Side-chain swaps in a minibinder against an HTH cro/C1-type domain-containing protein

The target is an HTH cro/C1-type domain-containing protein from Hyphomicrobiales.

Target sequence: MGEIQKLTIDGKGYVLLSEDDYQDLVDISEARAAKARIGAGEETWPEDVVKALIAGEDPVRVFRKHRGMSIKELAEKSGLSQPYLSEIETGKKEGSLDALRSIASALDVDLDDVA

Starting binder sequence: SEARRKGLRVFKLFLGYIKQLVEAVEEGDEEAVEETIGKIIELIEIAAERGEVDAEDMKRFLRAFVEELR

Computed backbone of the complex, before any changes:
């Protein structure tokens, strides 16, 4: 790593980093955060769930099956209709943010997992 | 920025494999380390083919992560 250059603009101090050095710092920070998540016991997903999501299956359907829920049970817990949930799972509709929040809560996952 | 945000979401999905990697390094099981890295790289390539992540960004992250463990 070369010498780090510093700047002062309007009384604030800044540093000049190459794009590679900046990305290295971000990567290290994210690696440490991931290790902390594991140490805190953050839920992890089994291989079949991860592969289904990466293969492009709809997250609502993948997590619903993982939790052992029928589409009827998810409808009851989320307060949404079965036809609407079916349209979300098949990609016919994206679902509103409020609907996705209700679905995430019913599935006990983070909003980011289904959004 | 969108590619990076997508990469962070995909990384969260890999958290179980990352946990396996941590455990393998802590146990000194180099064969398990190499096997787990291979699995993660395979999944990164599949996700990249689908446009979900930038393969080079994710591989660079994986390299940095392995260095932090050792």
């Amino acid at each position: 790593m070369g010498e780090i250059q510093k700047l002062t603009i309007d009384g604030k101090g800044y540093v000049l980093l190459s794009e590679d050095d900046y990305q290295d710092l971000v990567d290290i920070s994210e690696a440490r955060a991931a290790k902390a998540r594991i140490g805190a016991g953050e839920e992890t997903w089994p291989e079949d769930v991860v592969k289904a999501l990466i293969a492009g299956e709809d997250p609502v359907r993948v997590f619903r099956k993982h939790r052992g829920m029928s589409i009827k049970e998810l409808a009851e817990k989320s307060g949404l209709s079965q036809p609407y949930l079916s349209e979300i799972e098949t990609g016919k509709k994206e679902g509103s943010l409020d609907a996705l929040r209700s679905i995430a809560s019913a599935l006990d996952v983070d909003l980011d997992d289904v959004a | 920025s969108e590619a990076r945000r997508k990469g962070l979401r995909v990384f969260k999905l890999f958290l179980g494999y990352i946990k396996q990697l941590v455990e393998a390094v802590e146990e000194g099981d180099e064969e398990a380390v190499e096997e787990t890295i291979g699995k993660i790289i395979e999944l990164i390539e599949i996700a990249a083919e689908r446009g979900e992540v930038d393969a080079e960004d994710m591989k660079r992250f994986l390299r940095a992560f392995v260095e932090e463990l050792r």

All structures and binding effects described here are model predictions, and none is an experimental measurement.

Candidate 1. The starting binder serves as the template, the best design so far. L69I alters its third helix, where Leu69 rests against target Lys35. Put simply, the swap is predicted to leave the binder sticking just as before. Ile69 finds no lasting partner, and binder Arg4 and Phe14 lose their contacts with target Glu30 and Val50, respectively. The contact with Lys35 seems dispensable, and the template is unchanged.

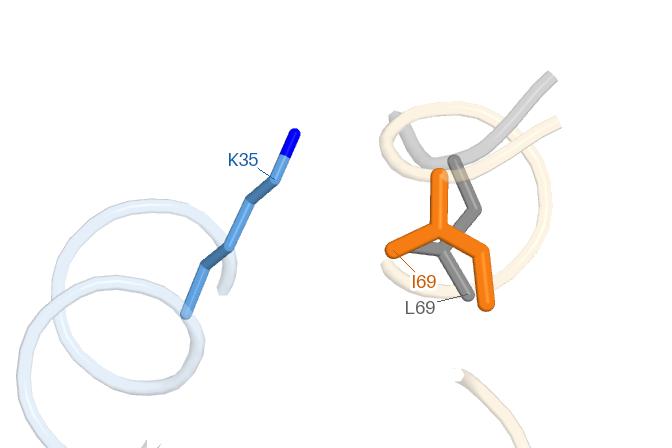
L69I beside target Lys35, with the old side chain in gray, the new one in orange and the target residue in blue. The close-ups each come from a single predicted structure, whose polar contacts are dashed; a bond that most other predictions lack is treated as absent in the text.

Candidate 2. L13R replaces a first-helix leucine that touches target Leu53. According to the prediction, the binder is no better or worse at holding the target. Arg13 still meets Leu53, probably because its hydrocarbon stem can stand in for leucine. Elsewhere, salt bridges form while binder Leu43 loses its packing. The template keeps Leu13.

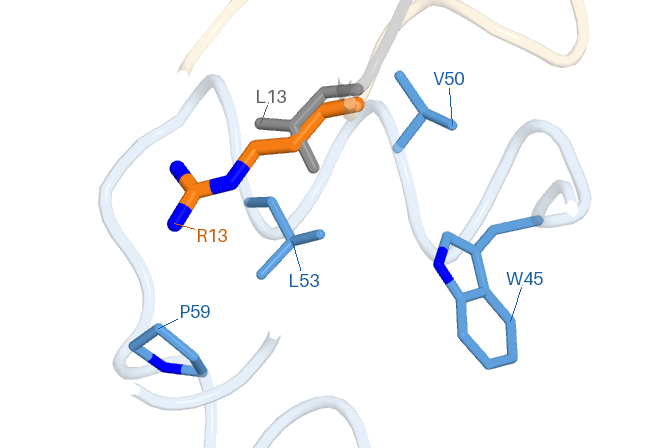
L13R with target Trp45, Val50, Leu53 and Pro59.

Candidate 3. L43R puts a charge in the second helix, where Leu43 lies against target Lys51 and Ile54. Our calculations indicate that the swap disfavors complex formation. Arg43 cannot be placed reliably, so any explanation is tentative, but a positive group seems ill suited to a site between a lysine and a nonpolar isoleucine. Leu43 stays.

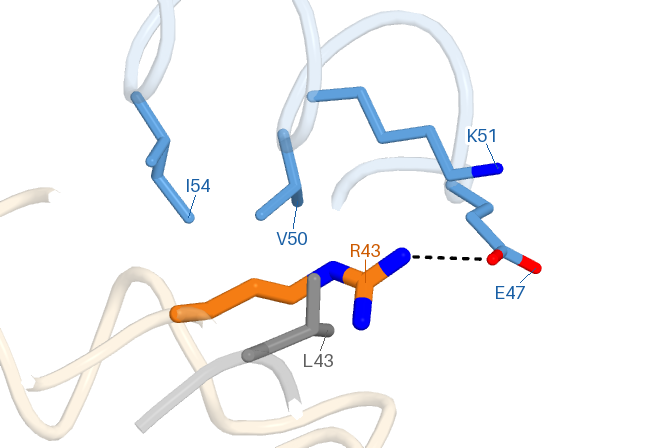
L43R with target Glu47, Val50, Lys51 and Ile54.

Candidate 4. G16F/Y17F/E68L changes three binder residues. Gly16 grazes target Thr44, Tyr17 lies on target Glu47 and Val50, and Glu68 forms a salt bridge with target Arg32. In the model, the combination seems not to matter for binding. Phe16 covers target Thr44, Trp45 and Pro46, Phe17 keeps the tyrosine's partners, and Leu68 touches target Ala31 and Arg32 without the charge pairing. Gains may offset losses, or each swap may matter little. None is carried forward.

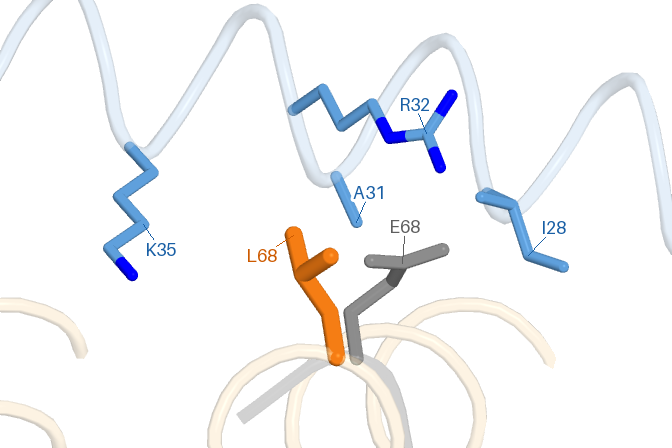
E68L with target Ile28, Ala31, Arg32 and Lys35.

Candidate 5. R60N shortens a third-helix arginine that touches target Gln23 and pairs with target Asp27. According to the prediction, this variant binds no differently from the template. Asn60 makes no persistent contact, which suggests that the salt bridge adds little, as is common for charge pairs exposed to water. The template retains Arg60.

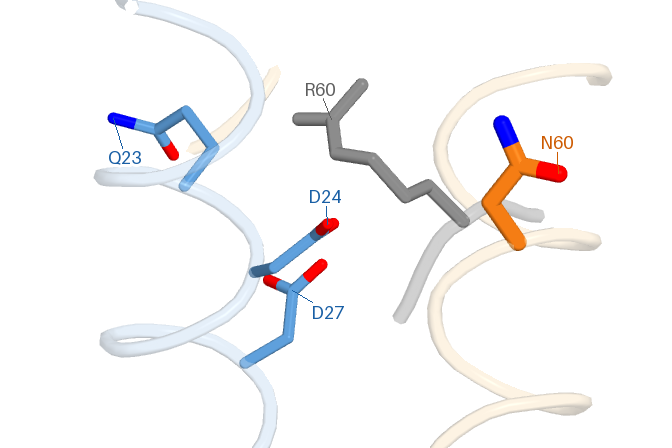
R60N with target Gln23, Asp24 and Asp27.

Candidate 6. G7K/L13W/L69V alters the first and third helices. Binder Gly7 has no regular partner, Leu13 touches target Leu53, and Leu69 touches target Lys35. Put simply, the three swaps are predicted to make the binder stick far more tightly. Lys7 forms a salt bridge with target Asp27, Trp13 spans target Leu53 and Pro59, and Val69 has no stable contact. Nearby, binder Arg9 gains a hydrogen bond to the backbone of target Ala115, while binder Lys12 pairs with target Glu42 and leans on Asp110. The added charge pair and the broad indole ring are both plausible contributors, but this candidate cannot separate them. With all three swaps, it becomes the template.

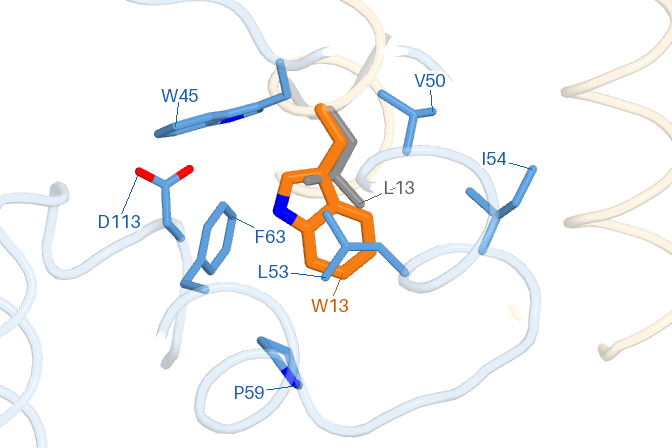
L13W with target Trp45, Val50, Leu53, Ile54, Pro59, Phe63 and Asp113.

Candidate 7. R60H replaces an arginine that now only brushes target Gln23, Asp24 and Asp27. According to the prediction, the binder holds the target neither better nor worse. His60 forms hydrogen bonds to both aspartates, but these may merely replace bonds to water. The swap is not kept.

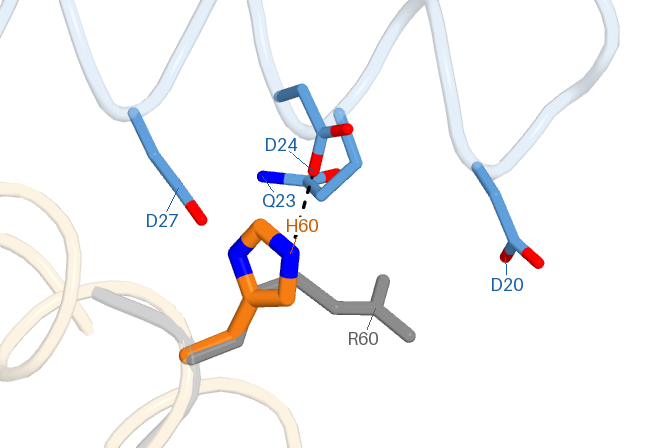
R60H with target Asp20, Gln23, Asp24 and Asp27.

Candidate 8. W13R removes the indole lying across target Leu53 and Pro59. Our calculations indicate that complex formation becomes less favorable. Arg13 touches Leu53 but not Pro59, and binder Arg9, Lys12 and Phe14 each lose a contact. Since arginine and leucine perform alike in candidate 2, the likely cause is the missing ring more than the added charge. Trp13 stays.

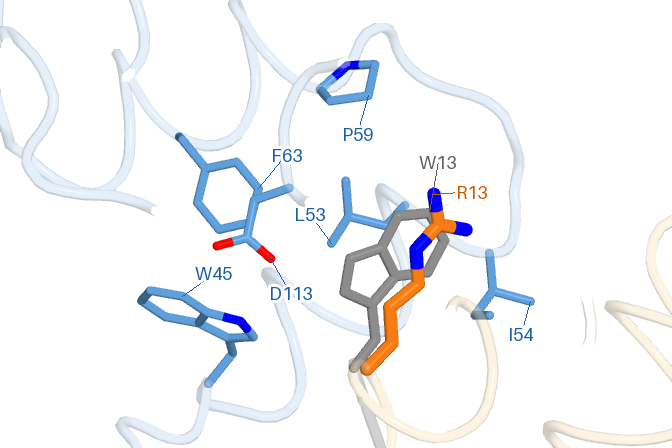
W13R with target Trp45, Leu53, Ile54, Pro59, Phe63 and Asp113.

Candidate 9. K19D reverses the charge of a first-helix residue resting on target Ile38. In the model, the swap seems to hurt binding. Asp19 still touches Ile38, and binder Trp13 even gains target Ile54, but binder Arg9 loses its bond to target Ala115 and Lys12 its packing against target Asp110. The local contact does not explain the result, although another negative charge may be unwelcome on approaching so acidic a target. The template keeps Lys19.

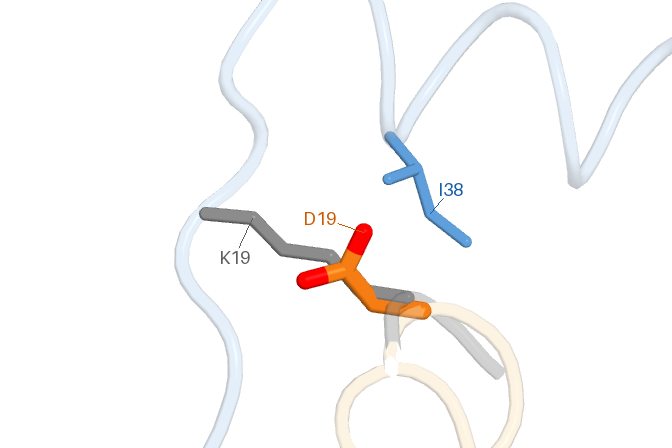
K19D with target Ile38.

Candidate 10. F65Y adds a hydroxyl to a third-helix ring seated against target Ala31 and Lys35. According to the prediction, this variant binds worse than the template. Tyr65 keeps both partners and adds target Ala34, while contacts in the binder's first helix shift. One reading is that the hydroxyl sheds water beside small nonpolar side chains without gaining a hydrogen bond in return. Phe65 is retained.

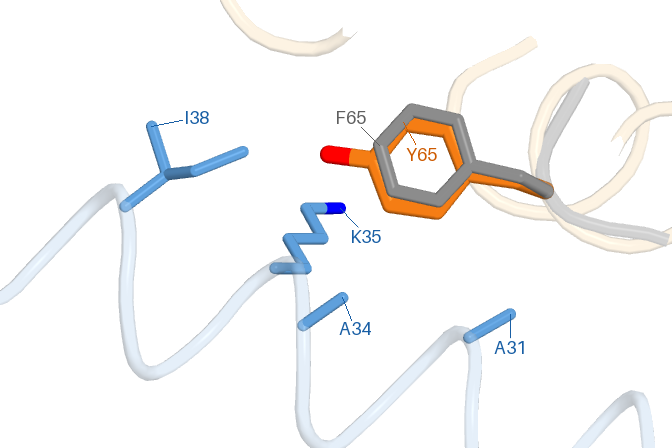
F65Y with target Ala31, Ala34, Lys35 and Ile38.

Candidate 11. I41E introduces an acid at a second-helix position with no sustained target contact. Put simply, the binder is expected to stick just as before. Glu41 also stays clear of the target, which probably explains why so large a chemical change is tolerated. The template is unchanged.

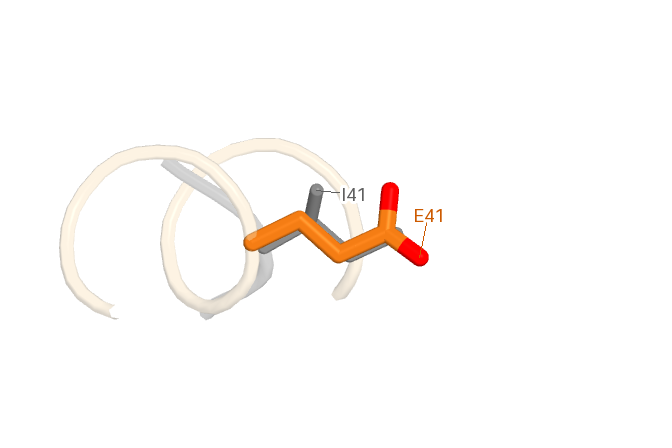
I41E, with no target residue near enough to be drawn.

Candidate 12. F14L trims a first-helix side chain that presses on target Val50 and Ile54. According to the prediction, the swap makes the binder far better at holding the target. Leu14 only skims Val50, so its own contacts do not account for the gain. Its neighbor Trp13, however, acquires a hydrogen bond to the backbone of target Asp113. The smaller residue may let the helix settle more favorably, even though binder Asp57 comes close to the like-charged target Asp27. F14L joins the template.

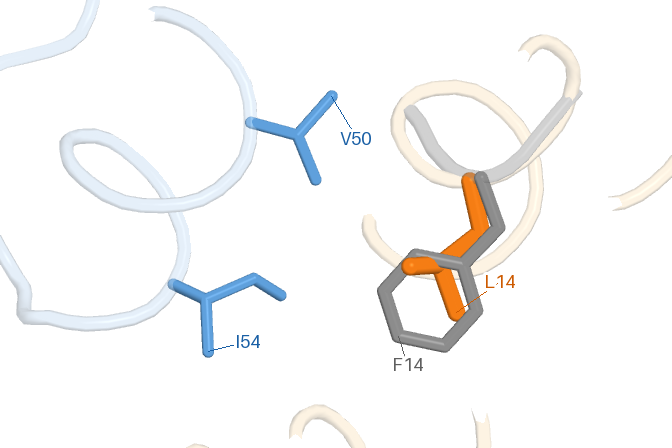
F14L with target Val50 and Ile54.

Candidate 13. L43T places a small polar residue where the leucine now touches only target Ile54. Our calculations indicate that the swap strongly disfavors complex formation. Thr43 still reaches Ile54, but binder Arg9 loses target Asp112 and Ala115, and binder Lys12 no longer packs against target Asp110. Threonine offers less nonpolar surface and suits helices less well than leucine, so it may disturb how the binder's helices sit together. Leu43 stays.

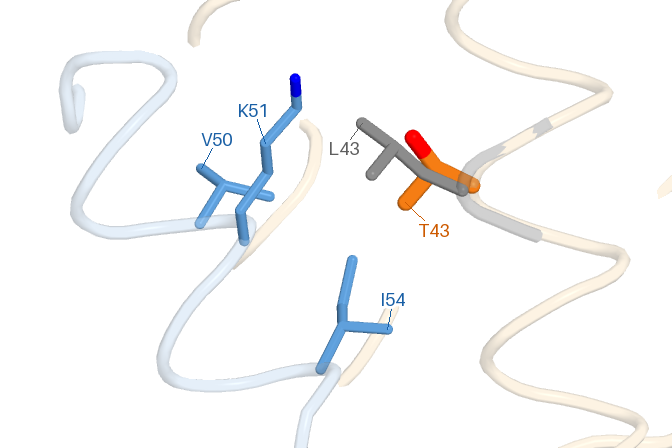
L43T with target Val50, Lys51 and Ile54.

Candidate 14. W13R is applied to the Leu14 template, in which the tryptophan covers target Leu53 and Pro59 and bonds to the backbone of target Asp113. In the model, the swap appears to weaken binding. Arg13 retains only Leu53, and binder Arg9 and Lys12 lose packing against the target's aspartates. New salt bridges elsewhere apparently cannot make up for the indole's fit. The template keeps Trp13.

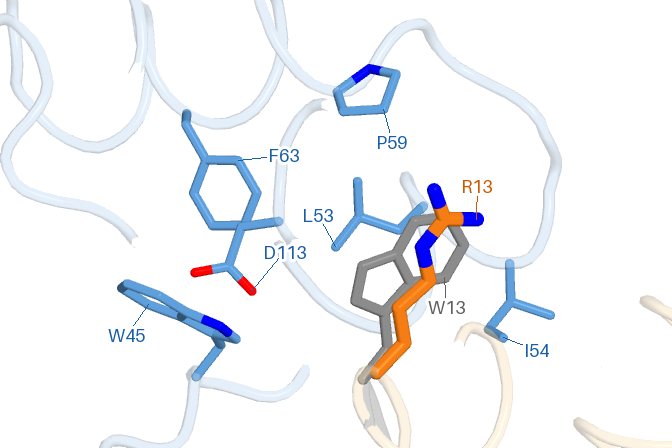
W13R in the Leu14 template, with target Trp45, Leu53, Ile54, Pro59, Phe63 and Asp113.

Candidate 15. R4Y/W13R/L43W replaces binder Arg4, which pairs with target Glu30; Trp13, which meets target Leu53, Pro59 and Asp113; and Leu43, which touches target Ile54. According to the prediction, this variant binds far worse than the template. Tyr4 forms a hydrogen bond to Glu30, Arg13 contacts only Leu53, and Trp43 spreads over target Glu47, Val50, Lys51 and Ile54. W13R is unfavorable alone and probably contributes, but the shares of the other two swaps are unknown. None is kept.

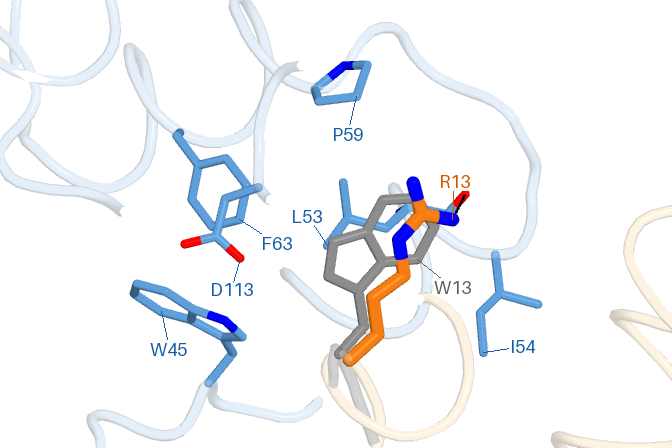
W13R from the triple swap, with target Trp45, Leu53, Ile54, Pro59, Phe63 and Asp113.

Candidate 16. I18L moves the branch point of a first-helix side chain lying against target Ile38. Put simply, the swap is predicted to make the binder stick more tightly. Leu18 makes only glancing contact with target Ala34 and Ile38, but binder Phe65 now reaches Ile38 and binder Val69 meets target Lys35. Binder Asp57 also no longer sits close to target Asp27. Leucine's shape may thus allow the third helix to seat better. I18L is carried forward.

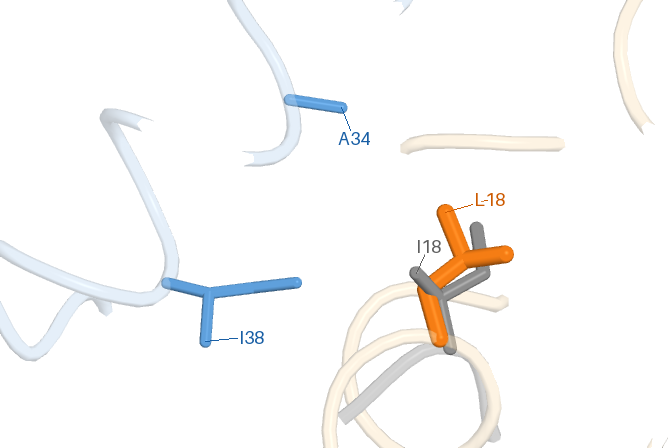
I18L with target Ala34 and Ile38.

Candidate 17. R50Q replaces a second-helix arginine that forms hydrogen bonds to the backbone of target Ile54 and Ala55 and lies along Ala55 and Gly56. According to the prediction, the binder is no better or worse at holding the target. Gln50 keeps only the packing against Ala55. Either the lost bonds are worth little, or new links from binder Arg60 to target Asp20 and Asp24 may compensate. Arg50 stays.

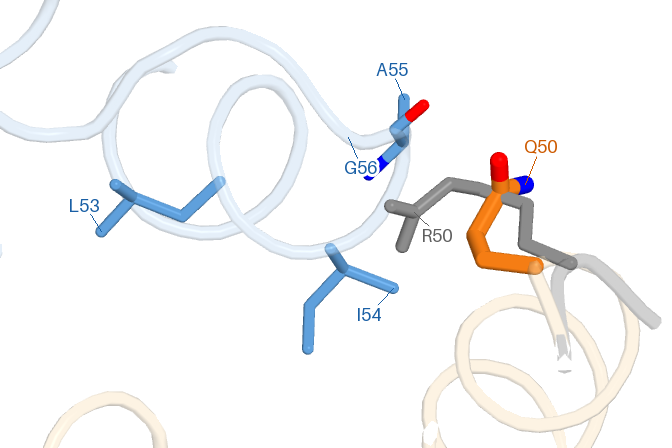
R50Q with target Leu53, Ile54, Ala55 and Gly56.

The best design of the series is candidate 16, which carries G7K/L13W/F14L/I18L/L69V. Its interface is modelled with confidence, and it is predicted to bind far better than the starting binder.

Final binder sequence: SEARRKKLRVFKWLLGYLKQLVEAVEEGDEEAVEETIGKIIELIEIAAERGEVDAEDMKRFLRAFVEEVR

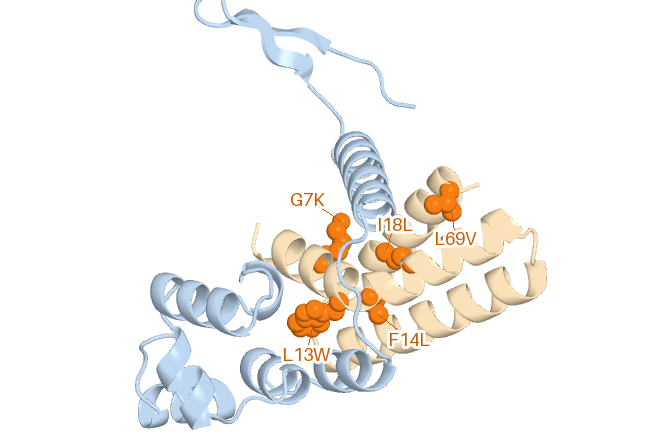
The final complex, with the target in pale blue, the binder in pale orange and the side chains that differ from the start as orange spheres.

The predictions favor a binder whose first helix carries much of the interface. Tryptophan suits position 13, where it spans target Leu53 and Pro59 and bonds to the backbone of Asp113. Leucine is preferred to phenylalanine at 14 and to isoleucine at 18, apparently because it helps other residues fit. Basic side chains face the target's acids: binder Arg4 meets Glu30, Lys7 meets Asp27, Arg9 lies on Asp112, and Lys12 pairs with Glu42, Asp110 and Asp113, although none of these is tested alone.

On the other helices, the predictions favor leucine at 43, against target Ile54, and phenylalanine at 65, against target Ala31, Ala34, Lys35 and Ile38. Binder positions 41, 50, 60 and 69 tolerate the swaps tried. The changes predicted to cost binding, and so best avoided, are arginine in place of Trp13, aspartate at 19, arginine or threonine at 43, and tyrosine at 65.